The target is adipose-secreted signaling protein from Chelicerata: MEVDSGTSVHKVHFQETLDTFGHDSGIVVQPLNDVVINVHLGFVQVNHRYEVRFQFDSPAHLGSLSVRTQDPPNLNLRVLELKPVISTGPRYEVVLEFLAYKEKLLREQLLLQSCNNPLLTLTLVLNARVLGKGKGTPFLKTGIHCIGIEMEEESESDWQGFD

The starting design is a 77-residue minibinder: QSMLDILADVDEIEDITFEYGKPERIGGILYHAFIFKYRMKSGERRILRQLVPDSMRIKANALAQRIMFAWEELQLQ

Folding the sequences together gives this model.
């Protein structure tokens, strides 16, 4: 067993094997099966509101998609736009408004349904790792940008003096 | 130790947090500080503070995200 003290600190320049992991700055869209797509948003910041844009492929059995209405609405996740990219393909573009309301792992579900048969659904599971106060400003993935900061009220948005 | 070592050992980690540290300019090059604080299942506590040149920030950030995602997935099993 190599013994490092539980309090040791190591400063290391990041050069090794970087090419193995680091070529893609986009949102990761991972179909799990015909009814669930896992979506990874990466690091975001607590109490920040984001616009999130990405594309995904609709499973063929669903045909045209629409957003399944929730009652009550999810105040932390709102669909701004859902449209096919081209009329003949299964590919959709979605634009979301997303509030990172708690620290650590945040998972939100977006429910979509077939226009032809509302019993046939597709769930997008949005995953984010939410950094708390004082943990730095994350490098947002392509397709994500901050549109505001929520404290217990909207509007404290002008803390952008650096970064 | 390196971020790859943390990724290789995620199944032996009891608790882990990630944060960015204060950026440093060294010799005219901007470095970002990536900080992992973690405790092994053995009880040993470790801190890795890795300086990442700005030119590599996207790749390093992807690796940091992969580490946290991999550890969090194990917690859900």
């Amino acid at each position: 067993m190599e013994v490092d003290s539980g309090t040791s600190v190591h400063k290391v320049h990041f050069q090794e094997t970087l090419d193995t992991f680091g070529h893609d700055s986009g949102i990761v869209v991972q179909p799990l099966n015909d009814v669930v797509i896992n979506v990874h948003l990466g690091f975001v910041q607590v109490n920040h509101r984001y616009e999130v844009r990405f594309q995904f492929d609709s499973p063929a059995h669903l045909g045209s998609l629409s957003v399944r209405t929730q009652d009550p609405p999810n105040l932390n996740l709102r669909v701004l736009e859902l449209k096919p990219v081209i009329s003949t393909g299964p590919r959709y573009e979605v634009v979301l408004e997303f509030l990172a309301y708690k620290e650590k792992l945040l998972r939100e579900q977006l429910l979509l349904q077939s226009c032809n048969n509302p019993l046939l659904t597709l769930t997008l599971v949005l995953n984010a790792r939410v950094l708390g106060k004082g943990k730095g400003t994350p490098f947002l993935k392509t397709g994500i940008h901050c549109i505001g900061i929520e404290m217990e009220e909207e509007s404290e948005s002008d803390w952008q003096g650096f970064d | 130790q390196s971020m790859l070592d943390i990724l290789a050992d995620v199944d032996e980690i009891e608790d882990i947090t990630f944060e960015y540290g204060k950026p440093e300019r060294i010799g005219g090059i901007l470095y970002h500080a990536f900080i992992f604080k973690y405790r092994m299942k053995s009880g040993e506590r470790r801190i890795l503070r890795q300086l990442v040149p700005d030119s590599m920030r996207i790749k390093a950030n992807a690796l940091a995200q992969r580490i946290m995602f991999a550890w969090e997935e194990l917690q859900l099993q």

The site mixes hydrophobic and charged surface. The binder's first strand lies against target F43 and the target loop from K135 to F139. Its second helix runs past target F21 and F43 and reaches target L105 and R129. Below, residues belong to the binder unless marked as the target's. All structures and binding effects are computed, and none has been tested experimentally. Each mutant is built on the working design, the best so far.

## Mutant 1: Y20->N, E44->M, K59->T

In the first strand, Y20 rests against target F43, L131 and G136 through F139. E44 grazes target S5 and G6, and K59 forms a salt bridge with target D19. Given these swaps, the model expects greatly diminished binding. No reliable pose emerges. Losing the broad tyrosine contact is the likeliest cause, though it is not tested alone.

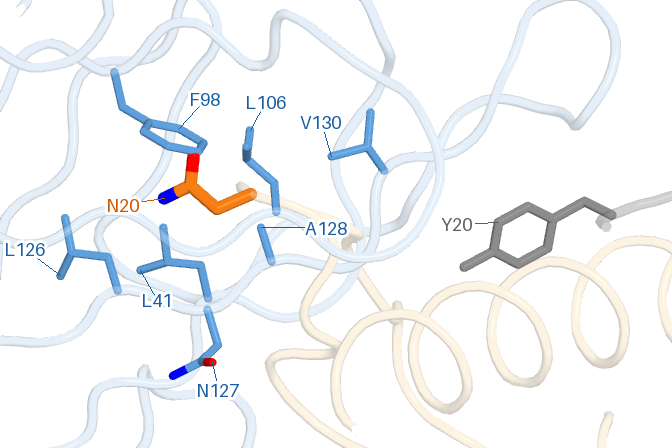
Y20->N, with the old side chain in gray, the new in orange, and target residues, including L41, N127 and V130, in blue. These views use one predicted model apiece and draw its polar contacts as dashes; some don't hold up in repeat predictions, and the text doesn't count them.

## Mutant 2: F18->W

F18, in the same strand, leans on target F43. Predicted binding is sharply weakened relative to the working design. The model cannot place this mutant with confidence, which suggests that the larger indole does not fit where a phenyl ring does.

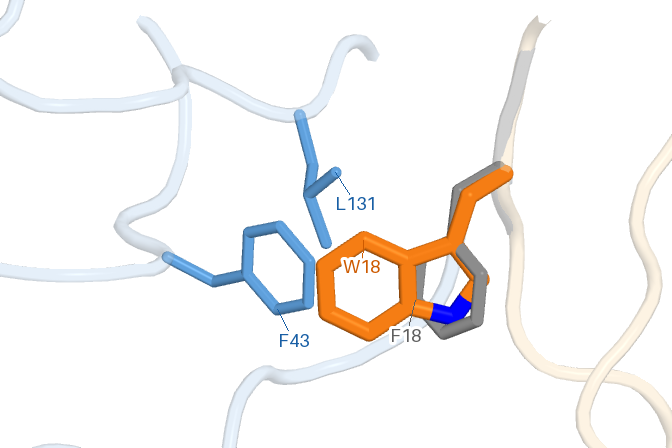
F18->W beside target F43 and L131.

## Mutant 3: L51->E, N61->V

L51, in the fourth strand, brushes target K11 and V12. N61, in the second helix, touches target F139 and hydrogen-bonds to its backbone. These swaps are expected to make binding weaker. The pose becomes uncertain. Valine cannot supply that hydrogen bond, but the new charge at 51 may also matter.

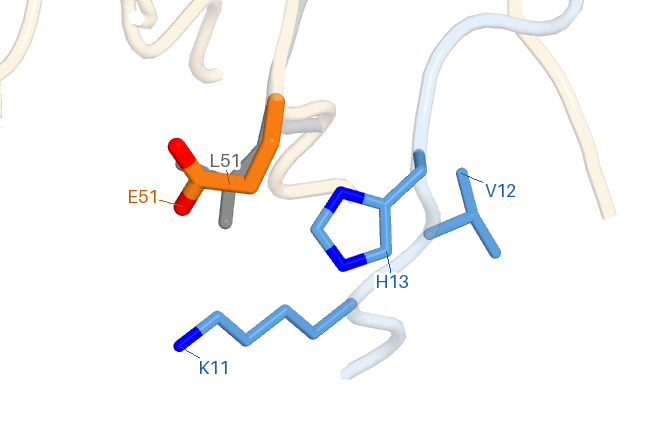
L51->E near target K11, V12 and H13.

## Mutant 4: E44->Q

E44, in the fourth strand, only skims target S5 and G6. With glutamine, the modeled binder ends up binding about as well as before. Q44 makes no lasting contact, so the charge here seems dispensable. The starting design stays in place.

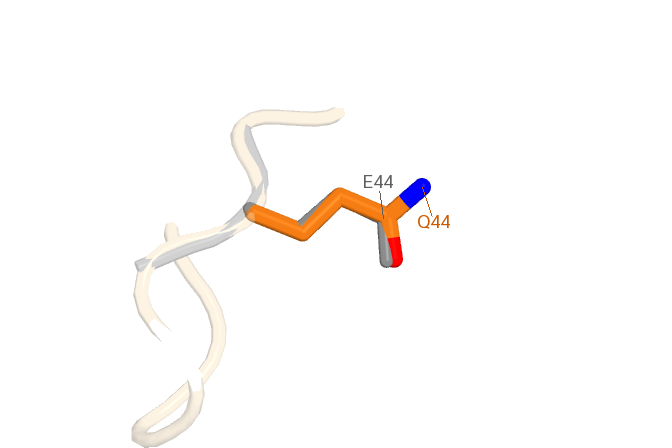
E44->Q, with no target residue close enough to draw.

## Mutant 5: A62->N

A62, in the second helix, has no consistent partner on the target. The swap is a large predicted gain for binding. N62 hydrogen-bonds to the backbone of target D24, probably anchoring the helix to a loop in a way that a methyl group cannot. This mutant becomes the working design.

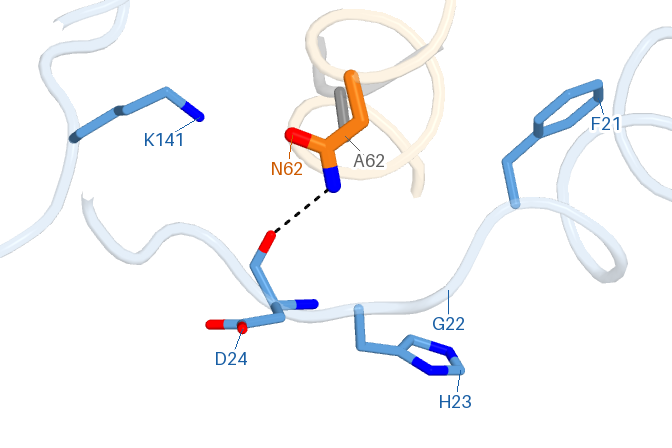
A62->N near target F21, G22, H23 and D24.

## Mutant 6: L48->V, N62->D, E72->I

L48 makes no regular target contact, while N62 bonds to the backbone of target D24. Farther along the second helix, E72 touches target L105 and pairs with target R129. Given these changes, the model expects much poorer binding. No dependable pose is found. Aspartate lacks the amide's hydrogen-bond donor and isoleucine cannot form a salt bridge, so either loss could contribute.

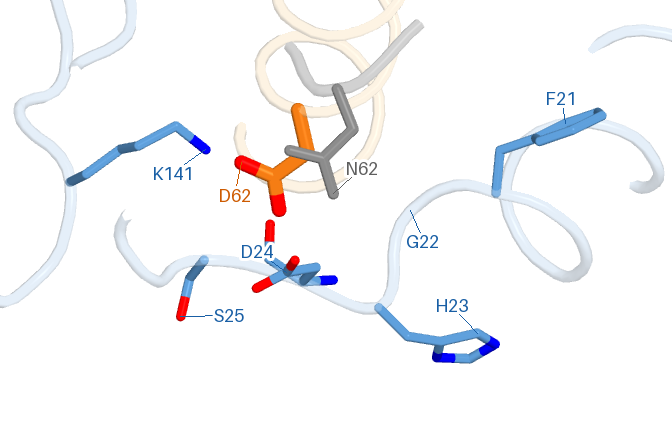
N62->D beside target F21 through S25 and K141.

## Mutant 7: Q1->A, R49->Y, R57->L

Q1 grazes target V12, R49 has no stable contact in the working design, and R57 lies against target F139. The prediction is for weakened binding. L57 still meets target F139 and Y49 brushes target V12, but F34 loses its contact with target F139. Looser packing there may explain the decline, though no single swap can be blamed.

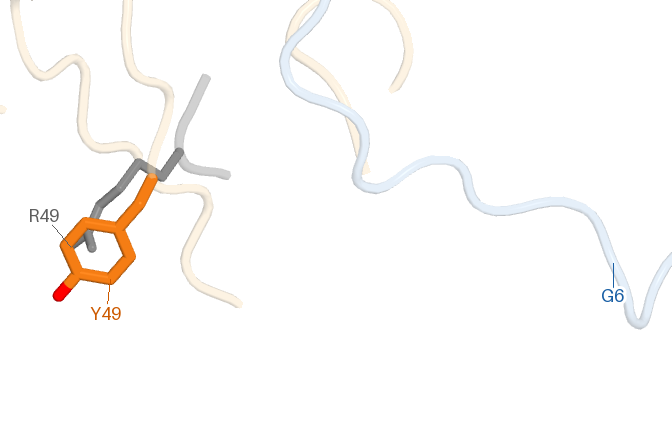
R49->Y near target G6.

## Mutant 8: H32->P

H32, in the third strand, also sits against target F139. Putting proline here is predicted to make binding weaker. P32 loses that contact, Y20 parts from target F139, and V52 leaves target F14. Proline lacks a backbone NH and probably distorts the strand, disturbing nearby packing.

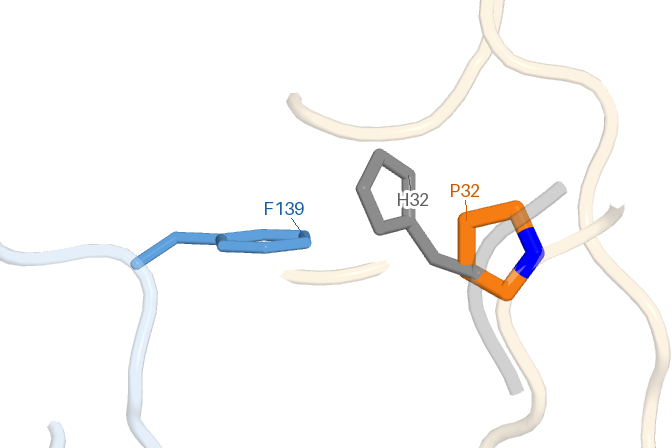
H32->P beside target F139.

## Mutant 9: D9->A, K59->E

D9, in the first helix, has no steady partner. K59, in the second, touches target L18, pairs with target D19 and hydrogen-bonds to target H23. With both swaps, the binder ends up binding better in the model. The pose shifts, and E59 holds target H23 without the salt bridge, while A9 remains out of contact. These contacts do not readily explain the gain. Both swaps are carried forward.

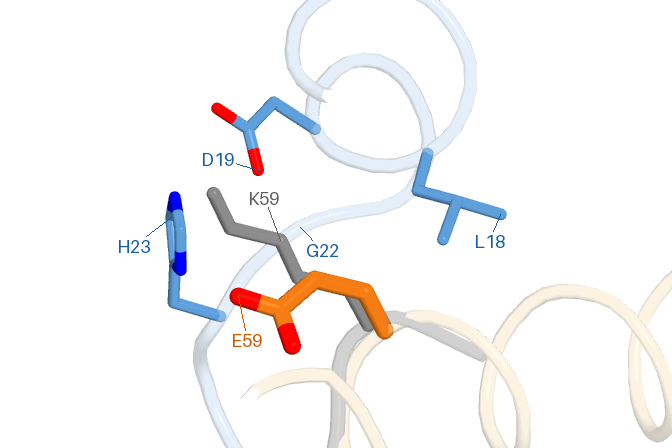
K59->E near target L18, D19, G22 and H23.

## Mutant 10: I58->R, N62->D, Q65->E

Along the second helix, I58 touches target H23, and N62 now bonds to the backbone of target G22 and D24. Q65 lies on target G42 and F43 and hydrogen-bonds to target K141. The combination is a large predicted loss. In a shifted pose, R58 bonds to the backbone of target F139 and L140, and E65 forms a salt bridge with target K141. However, D62 lacks the asparagine's backbone bonds and Y20 leaves target F43. The new polar contacts apparently cannot make up for these losses.

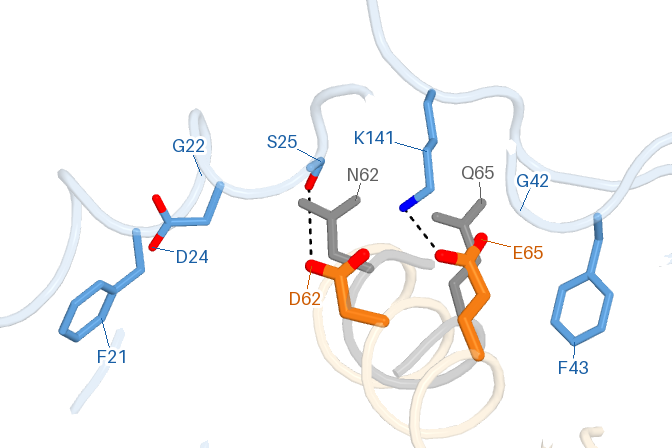
N62->D and Q65->E among target G22, D24, F43 and K141.

## Mutant 11: F18->L, H32->M, E72->W

F18, H32 and E72 touch target F43, F139 and L105, respectively. Given these swaps, the model expects greatly reduced binding. The binder adopts a different pose, with L18 only grazing target F139 and M32 out of contact. W72 covers target F43, L131 and T137 through F139, so it may compete for the surface that Y20 normally occupies.

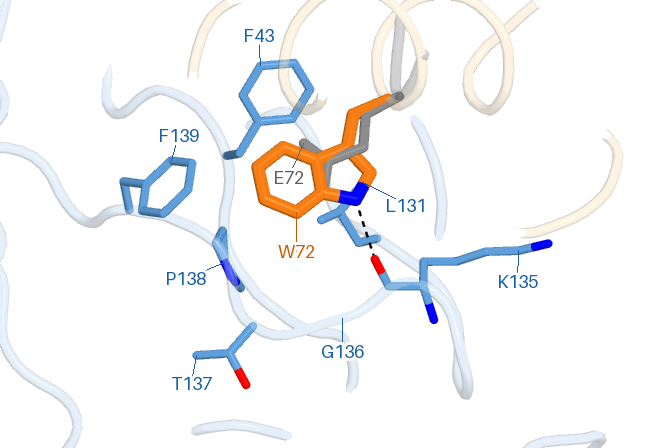
E72->W with target F43, L131 and K135 through F139.

## Mutant 12: E59->N, Q65->W

E59 hydrogen-bonds to target H23, while Q65 fits against target G42 and F43 and bonds to target K141. Computed binding falls far below that of the working design. No trustworthy pose results. Tryptophan may be too bulky for the glutamine's space, although an effect at 59 cannot be excluded.

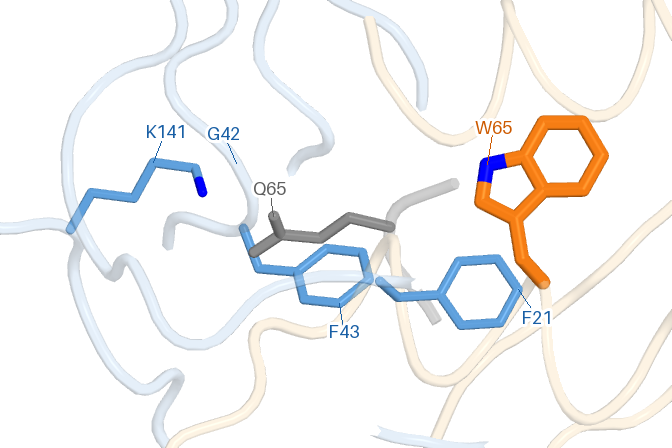
Q65->W near target F21, G42, F43 and K141.

## Mutant 13: R57->W

R57, early in the second helix, rests on target F139. Adding tryptophan is expected to make binding much weaker. W57 keeps the contact, but the pose shifts. Despite some new packing elsewhere, Y20 loses target F43 and F139, and H32 loses target F139. The rigid ring probably displaces neighbors that a flexible chain accommodates.

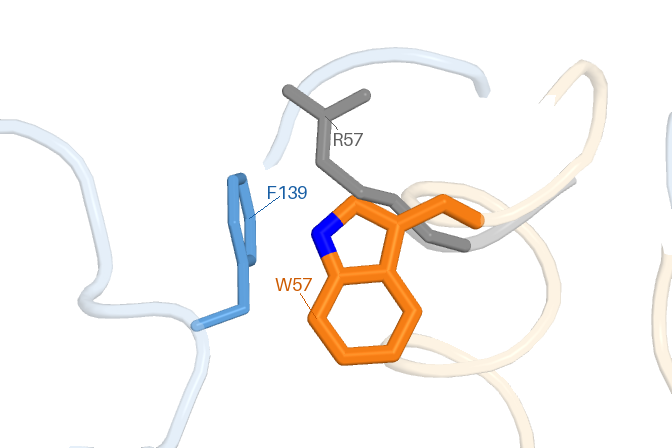
R57->W beside target F139.

## Mutant 14: F34->Q, E59->H, R66->L

F34 lightly touches target F139, E59 bonds to target H23, and R66 lies on target F21. After these swaps, the modeled binder ends up binding worse. L66 spreads over target T17, L18 and F21, but Q34 has no lasting contact and H59 only skims target G22 and H23. The pose shifts, separating Y20 and H32 from target F139 and breaking the bond from N62 to target G22. These losses plausibly outweigh the added packing.

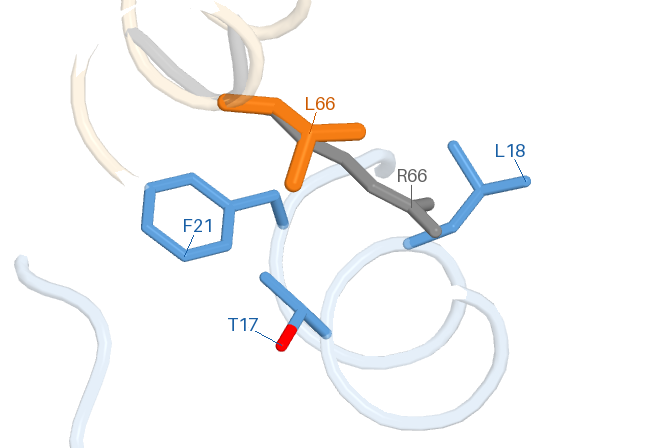
R66->L near target T17, L18 and F21.

## Mutant 15: L4->G, F18->D

L4, in the first helix, touches target F21, and F18 touches target F43. Together the swaps are a large computed loss for binding. The model finds no convincing pose. Both remove hydrophobic contacts; glycine may also loosen the helix, and aspartate is probably a poor neighbor for a phenyl ring.

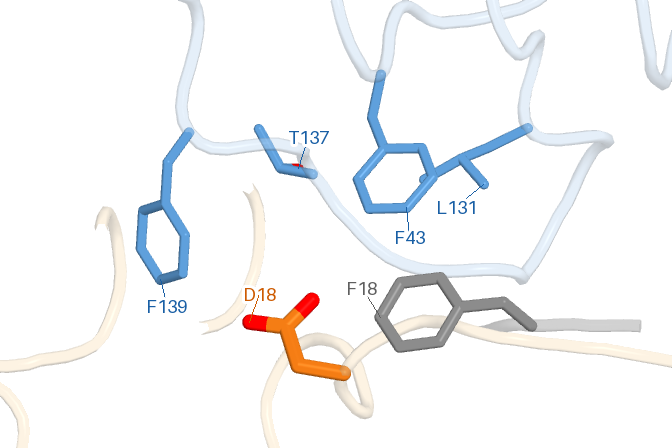
F18->D near target F43, L131, T137 and F139.

## Mutant 16: T17->D, R57->K, E72->D

T17, in the first strand, has no regular contact. R57 touches target F139, and E72 touches target L105 but no longer pairs with target R129. Given these swaps, the model expects greatly improved binding. D17 forms salt bridges with target R129 and K135, D72 also pairs with target R129, and K57 stays on target F139. F69 gains contacts with target G42, L105 and N127. Better charge matching is a likely reason, though the contributions cannot be separated. All three swaps are kept.

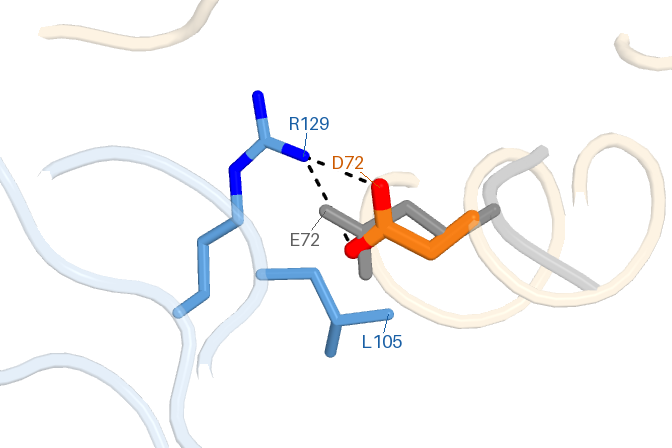
E72->D beside target L105 and R129.

## The resulting design

The best design is mutant 16, which carries D9->A, T17->D, R57->K, K59->E, A62->N and E72->D. Its interface is confidently modeled, and it is predicted to bind far better than the start.

Its sequence is: QSMLDILAAVDEIEDIDFEYGKPERIGGILYHAFIFKYRMKSGERRILRQLVPDSMKIEANNLAQRIMFAWDELQLQ

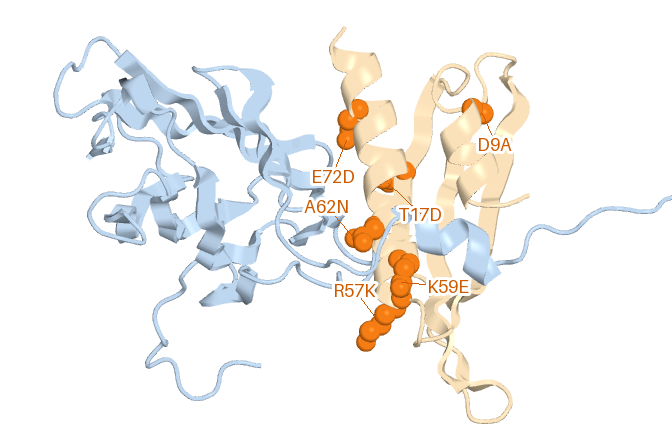
The whole complex, with the target in pale blue, the binder in pale orange, and side chains that differ from the start as orange spheres.

The predictions favor an aromatic core, with F18 and Y20 on target F43, and with Y20, H32, N61 and a flexible chain at 57 around target F139. L4, L7, L63 and R66 cover target F21, while F69 lies on the target strands near L105 and N127.

Around this core, they favor well-matched polar groups: asparagine at 62 for the backbone of target G22 and D24, and glutamine at 65 for target K141. Glutamate at 59 beside target H23 and aspartates at 17 and 72 beside target R129 also appear suitable, although the evidence at 17, 59, 65 and 72 comes from combined swaps.

They argue against tryptophan at 18 or 57, proline at 32 and, less directly, aspartate at 62. Above all, they disfavor new contacts that come at the cost of the packing around target F43 and F139.